# Side-chain swaps in an antibody against a HicB family antitoxin

The starting design is an antibody Fv modelled against a bacterial HicB family antitoxin from a type II toxin-antitoxin system.

Target sequence: MLEYKGYVGEVVYDDEAEVFHARVINSGPYPIANAEATDVEGIKREFRISIDVYLEGCAELGIAPIAPSAIPRETEVS

Starting design: VH: QITLKESGPTLVKPTQTLTLTCTVSGFSHNHYDDHWIRQPPGKALEWLGVIYYLRGTDYNAAFMSRLTITKDNSKNQVVLTMNNMDPVDTATYYCARTLGNHFEIGYWGQGTLVTVSS VL: DIQMTQSPSSLSASVGDRVTITCKASQDISIFLAWYQQKPGKAPKLLIYDATNRVTGVPDRFSGSGYGTDFTFTISSLQPEDIATYFCQQALSLPVTFGQGTKLEIK

This is the structural model for those sequences.
Amino acid sequence: MLEYKGYVGEVVYDDEAEVFHARVINSGPYPIANAEATDVEGIKREFRISIDVYLEGCAELGIAPIAPSAIPRETEVS
Amino acid sequence: QITLKESGPTLVKPTQTLTLTCTVSGFSHNHYDDHWIRQPPGKALEWLGVIYYLRGTDYNAAFMSRLTITKDNSKNQVVLTMNNMDPVDTATYYCARTLGNHFEIGYWGQGTLVTVSS
Amino acid sequence: DIQMTQSPSSLSASVGDRVTITCKASQDISIFLAWYQQKPGKAPKLLIYDATNRVTGVPDRFSGSGYGTDFTFTISSLQPEDIATYFCQQALSLPVTFGQGTKLEIK
């Protein structure tokens, strides 16, 4: 799990394509961002960039961004 | 500020292939989805397709047999190729850009009128 | 595909009038409806997203309401600069689809 500015990202590895994929899971029914990269440092970087691009675009367009929601404790990995 | 501008031919003969280029500026990263949408004179907008940030595409089924959308991130360009043009394809063509997995369209190009006639 | 049926097709009103345009979806689209203003020879401009939310800078006289299949766009007091075509768009799924538009004119 990745976290940035309150958004939580679920990371999975696609073995066929040999890429990590991240998507935001706490922005309601629709992820506000997703990212792909070929290594761990890459997926961390791309996840942060994807969220920043979303937030910058919302500000530019005058649209309220969807706020991150709390992850229920029973769904957390602890 | 993100801006989009369509360029390409304004007159195409029936059966020819249309190629339109959308040049996008005012951004630092490639984390956007880009669309082509057209508007026939006096008619509703028609969505043609999208190329996602992660290089996949989706096309409107009505056009998918003759439609290709590609993206060149080094040139900040999104290219529409539409084969076998017909007079009914006369329309203003827009490129557009969306954020995330949302489909409300905040960024529009100025549009380019493409006329298909002999 | 989700069909968007918009009415009326054209509307003539006086400055200061309340204008109402409706949009009906062929299936439940929840809140995922946008309204656009398009002036002649110009690209559409997004006014309302998520059925009710005004884009920052859009005047308060523009509003949207509705949920599910039935949506309404209202201009509370028509101004001369509001002459345009207005249309809805479902933003739930691909292919995104648009209403045919309402051409708004001043009497």
């Amino acid at each position: 799990m990745l976290e940035y500015k309150g958004y939580v990202g679920e990371v999975v590895y696609d073995d066929e394509a040999e890429v990590f994929h991240a998507r935001v899971i706490n922005s309601g029914p629709y992820p506000i961002a997703n990212a792909e990269a070929t290594d761990v440092e890459g997926i961390k970087r791309e996840f942060r960039i994807s969220i920043d691009v979303y937030l910058e675009g919302c500000a530019e367009l005058g649209i309220a961004p969807i706020a991150p929601s709390a992850i229920p404790r029973e769904t957390e990995v602890s | 500020q993100i801006t989009l501008k369509e360029s390409g031919p304004t007159l195409v003969k029936p059966t020819q292939t249309l190629t339109l280029t959308c040049t996008v500026s005012g951004f630092s990263h490639n984390h956007y989805d880009d669309h082509w949408i057209r508007q026939p004179p006096g008619k509703a907008l028609e969505w043609l397709g999208v190329i996602y940030y992660l290089r996949g595409t989706d096309y409107n089924a009505a056009f998918m047999s003759r439609l290709t959308i590609t993206k060149d991130n080094s040139k900040n360009q999104v290219v529409l190729t539409m084969n076998n043009m017909d007079p009914v394809d006369t329309a203003t063509y827009y490129c557009a850009r969306t954020l995330g997995n949302h489909f409300e369209i905040g960024y529009w190009g100025q549009g380019t009128l493409v006329t298909v006639s002999s | 595909d989700i069909q968007m049926t918009q009415s009326p097709s054209s509307l003539s009103a006086s400055v200061g009038d309340r204008v109402t345009i409706t949009c009906k979806a062929s299936q439940d689209i929840s809140i995922f409806l946008a309204w656009y203003q398009q002036k002649p020879g110009k690209a559409p401009k997004l006014l309302i997203y998520d059925a009710t939310n005004r884009v920052t800078g859009v005047p308060d006289r523009f509003s949207g309401s509705g949920y599910g299949t039935d949506f309404t766009f209202t201009i509370s007091s028509l101004q001369p600069e509001d002459i345009a075509t207005y249309f809805c768009q479902q933003a739930l799924s691909l292919p995104v689809t648009f209403g045919q538009g309402t051409k708004l004119e001043i009497k």

All structures here are computed, so every effect on binding is a prediction rather than a measurement. H: and L: mark heavy- and light-chain residues, target residues have no prefix, and numbering is sequential along each chain.

The heavy chain lies along a target helix. H:H29, H:H31 and H:Y32 gather around V53, H:L99 rests against G57 and C58, and H:Y107 meets E60 and L61. The light chain holds the following loop, G62 to A64, through L:Y49, L:V55 and L:T56, while L:F32 touches Y30 in another loop. Each trial is compared with the baseline, the best design so far.

## 1. H:G100W, H:G106M, H:Y107V and L:Y49V

Combining H:G100W, H:G106M, H:Y107V and L:Y49V gives a far poorer predicted binder. Bulky residues replace glycines near I32 and L61, and valines replace the tyrosines that hydrogen-bond to E60 and the A64 backbone. The variant cannot be placed reliably, so crowding and lost bonds are only possible explanations.

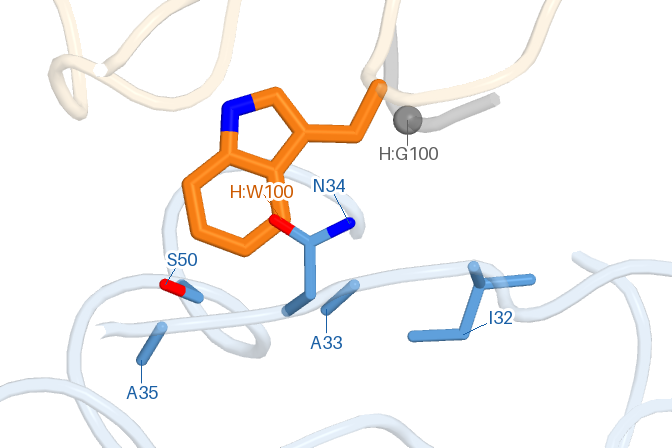
H:G100W overlaid on the baseline pose near I32, N34 and S50, with the old side chain gray, the new one orange and target residues blue. Throughout, dashed lines are the polar contacts of just the one model drawn; only those that persist from model to model count as bonds in the text.

## 2. H:H102L

H:H102L ranks better and becomes the baseline. The histidine in this CDR-H3 position contacts I66, whereas leucine lies against Y54 on the helix, and neighboring H:N101 gains packing with P31. A nonpolar side chain may fit these hydrophobic surroundings better.

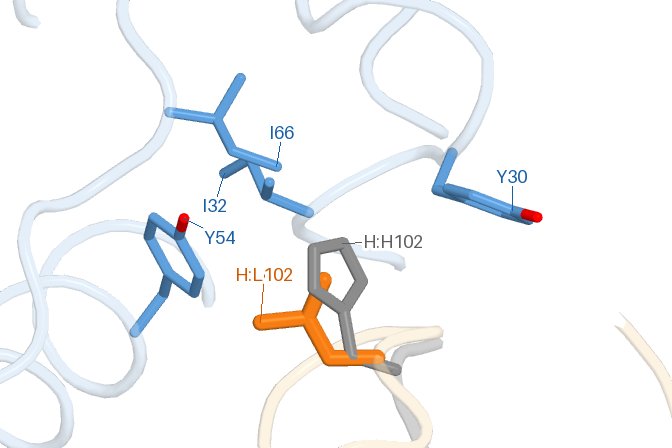
H:H102L with Y30, I32, Y54 and I66.

## 3. H:Y32L, H:L99F, H:Y107R and L:L92F

Together, H:Y32L, H:L99F, H:Y107R and L:L92F rank far worse. H:L32 still touches V53, and H:R107 forms a salt bridge with E60. However, H:F99 exchanges Y54 and C58 for L61, L:F92 loses a backbone hydrogen bond to Y30, and H:H31 loses its bond to S50. The cost cannot be assigned to one swap.

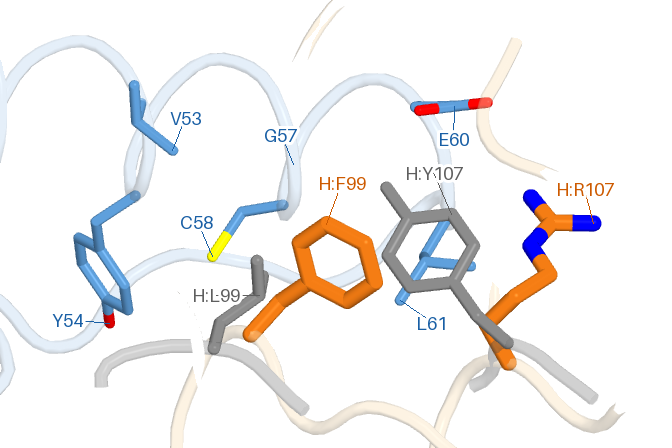
H:L99F and H:Y107R with Y54, G57, C58, E60 and L61.

## 4. H:H31F

H:H31F is predicted to be strongly deleterious. Phenylalanine keeps this CDR-H1 position against I49, S50 and V53 but cannot reproduce histidine's hydrogen bonds to E46 and S50. H:I2, H:H29 and H:Y32 also lose helix contacts. The polar ring therefore appears to help align the heavy chain.

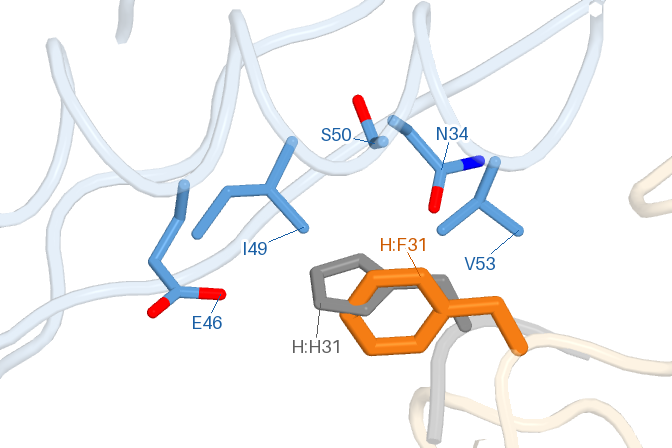
H:H31F with E46, I49, S50 and V53.

## 5. H:G100Q

H:G100Q yields a better predicted binder and is carried forward. Glycine only grazes P31 and I32, while glutamine reaches A33 and N34 and hydrogen-bonds to the N34 backbone and to S50. Filling this space with an amide seems to outweigh losing the H:H31 bond to S50 and the H:N101 packing against P31.

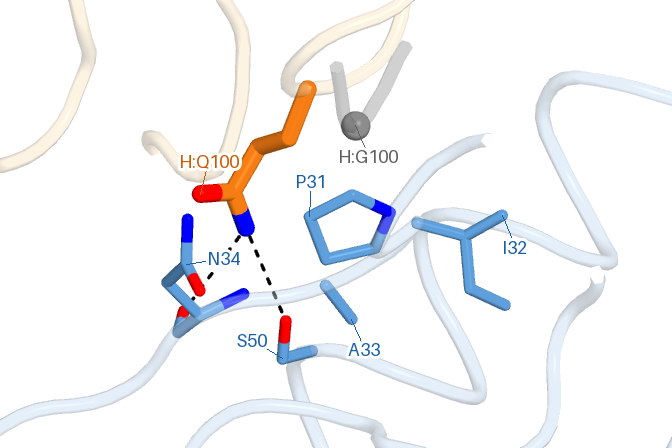
H:G100Q with P31, I32, A33, N34 and S50.

## 6. H:H31S, H:Y32P, H:T98S and H:L102P

With H:H31S, H:Y32P, H:T98S and H:L102P, the design ranks far worse. The swaps remove the histidine bonded to E46, the tyrosine against V53 and the leucine that now rests on Y30; H:T98 has no stable target contact. Prolines might also distort both loops, but no dependable pose emerges to show this.

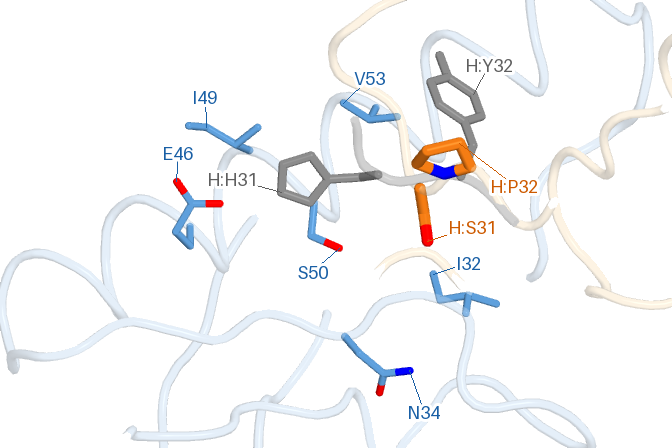
H:H31S and H:Y32P overlaid on the baseline pose near E46, I49, S50 and V53.

## 7. H:L99T, H:Q100Y, H:N101R and L:L92I

H:L99T, H:Q100Y, H:N101R and L:L92I produce a much poorer predicted binder. The smaller H:T99 touches V53 instead of Y54, G57 and C58. H:Y100 still contacts A33 and bonds to N34, but H:R101 loses the bond to the P31 backbone and L:I92 leaves Y30. Reduced hydrophobic cover of the helix is one plausible contributor.

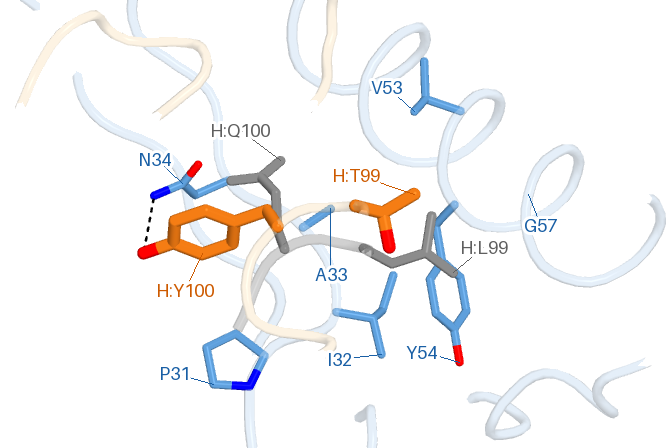
H:Q100Y and H:L99T with A33, N34, V53, Y54 and G57.

## 8. H:Y53H, H:L54S, H:L99F and H:Y107I

The set H:Y53H, H:L54S, H:L99F and H:Y107I is predicted to be highly deleterious. In the baseline, H:Y53 makes only marginal contact, but H:L54 covers N34 to E36, and H:L99 and H:Y107 hold the helix. Several patches change at once, and the variant's placement is too uncertain to identify a cause.

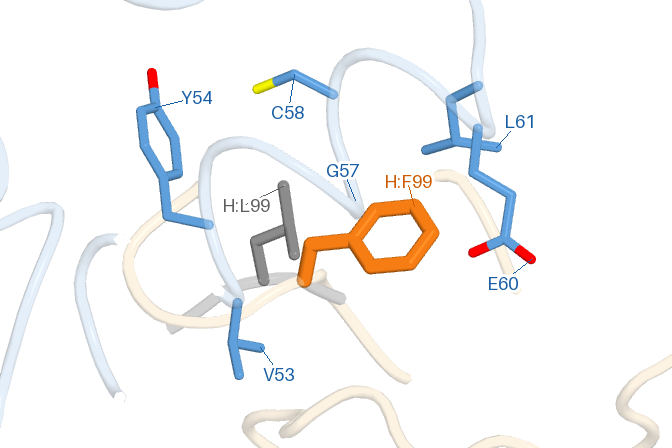
H:L99F with Y54, G57, C58 and L61.

## 9. H:Y32R, H:L54F, H:F103Y and L:Y49T

A variant carrying H:Y32R, H:L54F, H:F103Y and L:Y49T ranks far worse. It introduces a charge beside hydrophobic V53, adds bulk near A35 and shortens the side chain that reaches I63 and A64. H:F103 has no persistent target contact to lose. Without a reliable model of the complex, any explanation remains tentative.

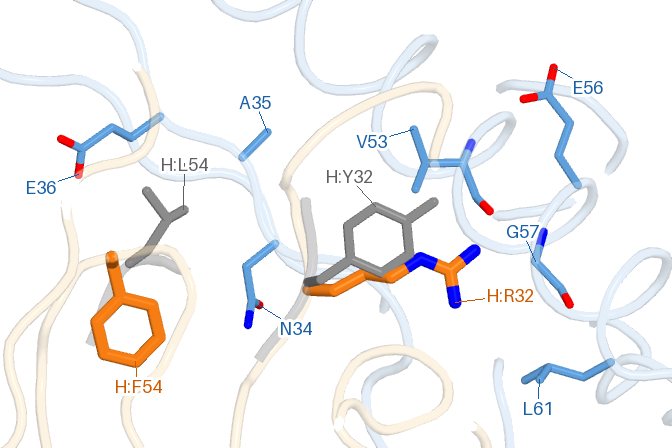
H:L54F and H:Y32R overlaid on the baseline pose near N34, A35, E36 and V53.

## 10. H:N101G

H:N101G is predicted to be neutral, and the baseline stays. Glycine gives up asparagine's hydrogen bond to the P31 backbone, and H:Q100 loses its bond to S50. These bonds apparently bring little net benefit.

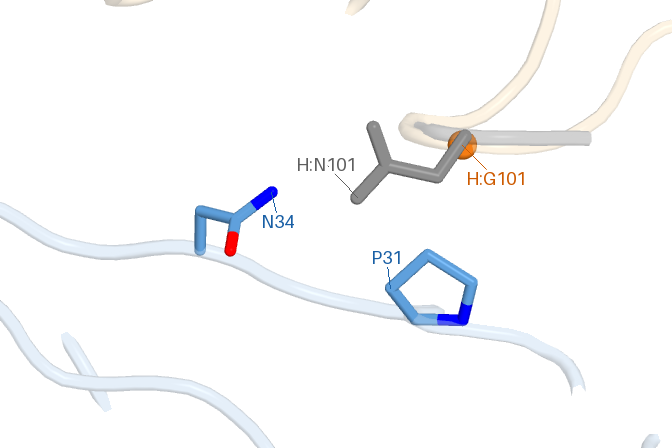
H:N101G with P31 and N34.

## 11. H:Y107R

On its own, H:Y107R ranks worse. Arginine keeps the L61 contact and forms a salt bridge with E60, but tyrosine's packing against E60 disappears, as does the H:I2 backbone bond to it. Pairing charges seems not to compensate for a ring that both packs and hydrogen-bonds.

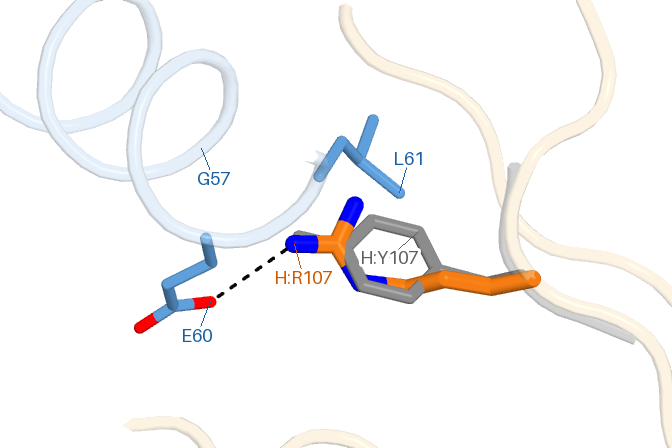
H:Y107R with G57, E60 and L61.

## 12. H:Y107L, L:F32L, L:Y49F and L:A91S

Introducing H:Y107L, L:F32L, L:Y49F and L:A91S makes a far poorer predicted binder. H:L107 loses E60 and only brushes L61, while neither L:L32 nor L:S91 holds Y30. L:F49 stays against I63 but lacks the hydroxyl that bonds to A64. These losses at separate patches probably add up.

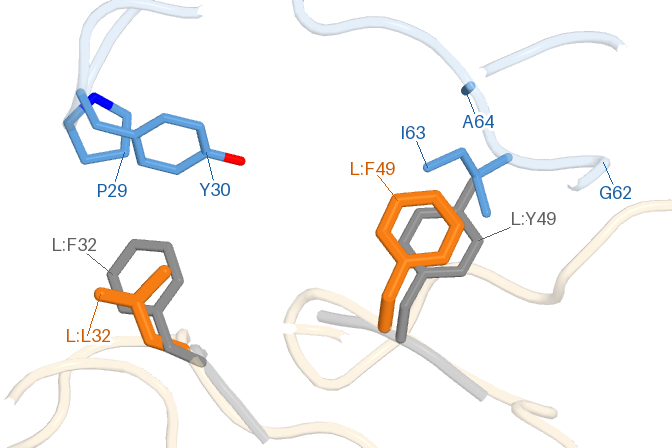
L:Y49F and L:F32L with P29, Y30, I63 and A64.

## 13. H:Y107M

H:Y107M is predicted to be deleterious. Methionine preserves packing with L61 but neither bonds to E60 nor lies against it. As with arginine, reaching L61 appears insufficient to replace tyrosine.

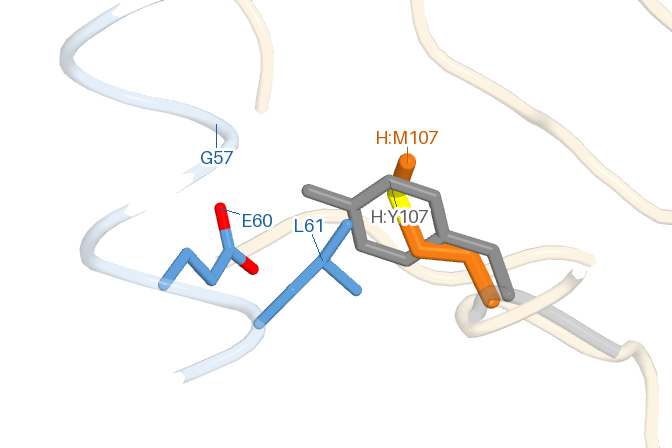
H:Y107M with G57, E60 and L61.

## 14. H:N101G, H:E104F, L:A91I and L:L94T

Jointly, H:N101G, H:E104F, L:A91I and L:L94T are predicted to be beneficial, and all enter the baseline. H:F104 packs against I63, where glutamate has no stable contact, and the unchanged L:D50 gains packing and a hydrogen bond with Y30. H:G101 and L:I91 only skim the target, and L:T94 makes no lasting contact. The new I63 and Y30 interactions plausibly explain the gain, but only H:N101G has been tested alone, with a neutral result.

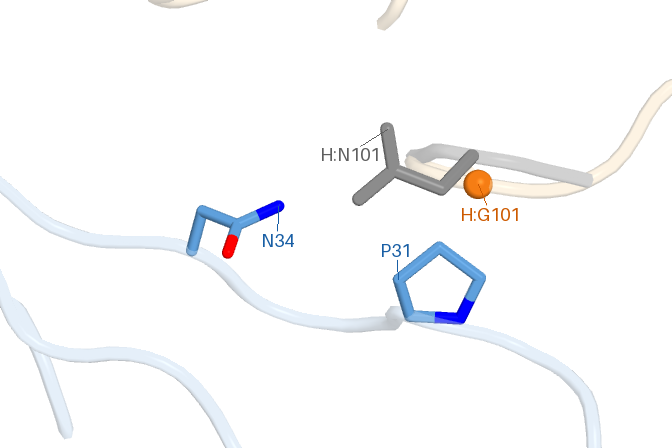
H:N101G with P31 and N34.

## 15. H:L102V, H:F104R, L:D50S and L:R54L

The combination of H:L102V, H:F104R, L:D50S and L:R54L ranks worse. The shorter H:V102 and L:S50 both lose Y30, whereas H:R104 still reaches I63 and L:L54 remains at the edge of G62. Uncovering Y30 is a likely contributor, although H:Q1 also loses its bond to E60 and H:Q100 its contact with A33.

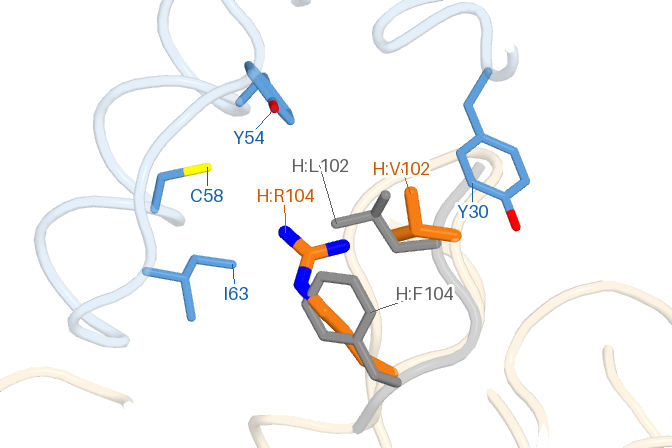
H:F104R and H:L102V with Y30, Y54, C58 and I63.

## 16. H:F103L

H:F103L ranks about the same and is not kept. Neither side chain engages the target consistently, which fits the lack of effect.

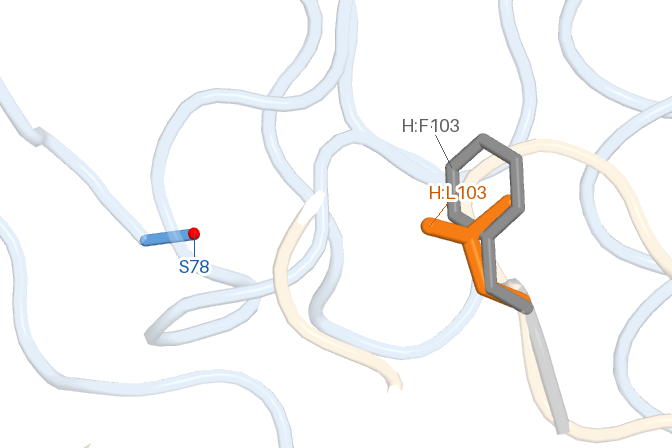
H:F103L with S78.

## 17. H:Q100V, H:L102V, L:Y49W and L:V55T

H:Q100V, H:L102V, L:Y49W and L:V55T give a poorer predicted binder. H:V100 loses the bond to the N34 backbone, L:W49 touches I63 and A64 without tyrosine's hydrogen bond, and L:T55 sits more loosely at G62. H:V102 keeps Y30 here. The missing bonds to the target backbone may matter, though no swap is isolated.

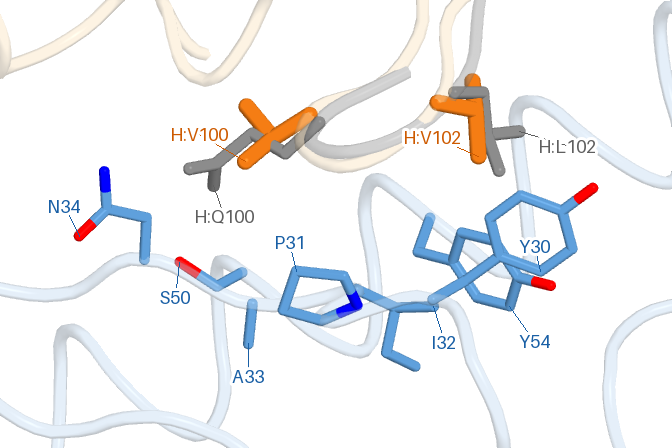
H:Q100V and H:L102V with Y30, A33, N34 and Y54.

## The final design and what the target favors

The best design comes from trial 14 and carries H:G100Q, H:N101G, H:H102L, H:E104F, L:A91I and L:L94T. It is a far better predicted binder than the start, with a confidently modelled interface.

Final design: VH: QITLKESGPTLVKPTQTLTLTCTVSGFSHNHYDDHWIRQPPGKALEWLGVIYYLRGTDYNAAFMSRLTITKDNSKNQVVLTMNNMDPVDTATYYCARTLQGLFFIGYWGQGTLVTVSS VL: DIQMTQSPSSLSASVGDRVTITCKASQDISIFLAWYQQKPGKAPKLLIYDATNRVTGVPDRFSGSGYGTDFTFTISSLQPEDIATYFCQQILSTPVTFGQGTKLEIK

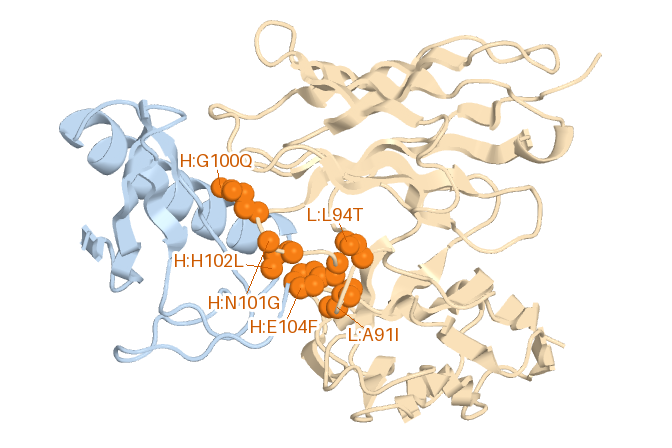
The final complex, with the target pale blue, the binder pale orange and side chains that differ from the start as orange spheres.

Along the helix, the predictions favor rings that both pack and hydrogen-bond: H:H31 at E46 and S50, and H:Y107 at E60 and L61. In CDR-H3, they favor the amide of H:Q100 at the N34 backbone and nonpolar H:L102 near Y30 and Y54. Single swaps support each of these choices.

Less directly, combined swaps support aliphatic H:L99 against the helix, hydrophobic H:F104 at I63, the L:Y49 hydroxyl at A64, and aromatic L:F32 and polar L:D50 around Y30. H:N101G and H:F103L are tolerated. The predictions argue against replacing the hydrogen-bonding rings with nonpolar side chains, trading H:Y107 for a salt bridge, or altering several established contacts at once.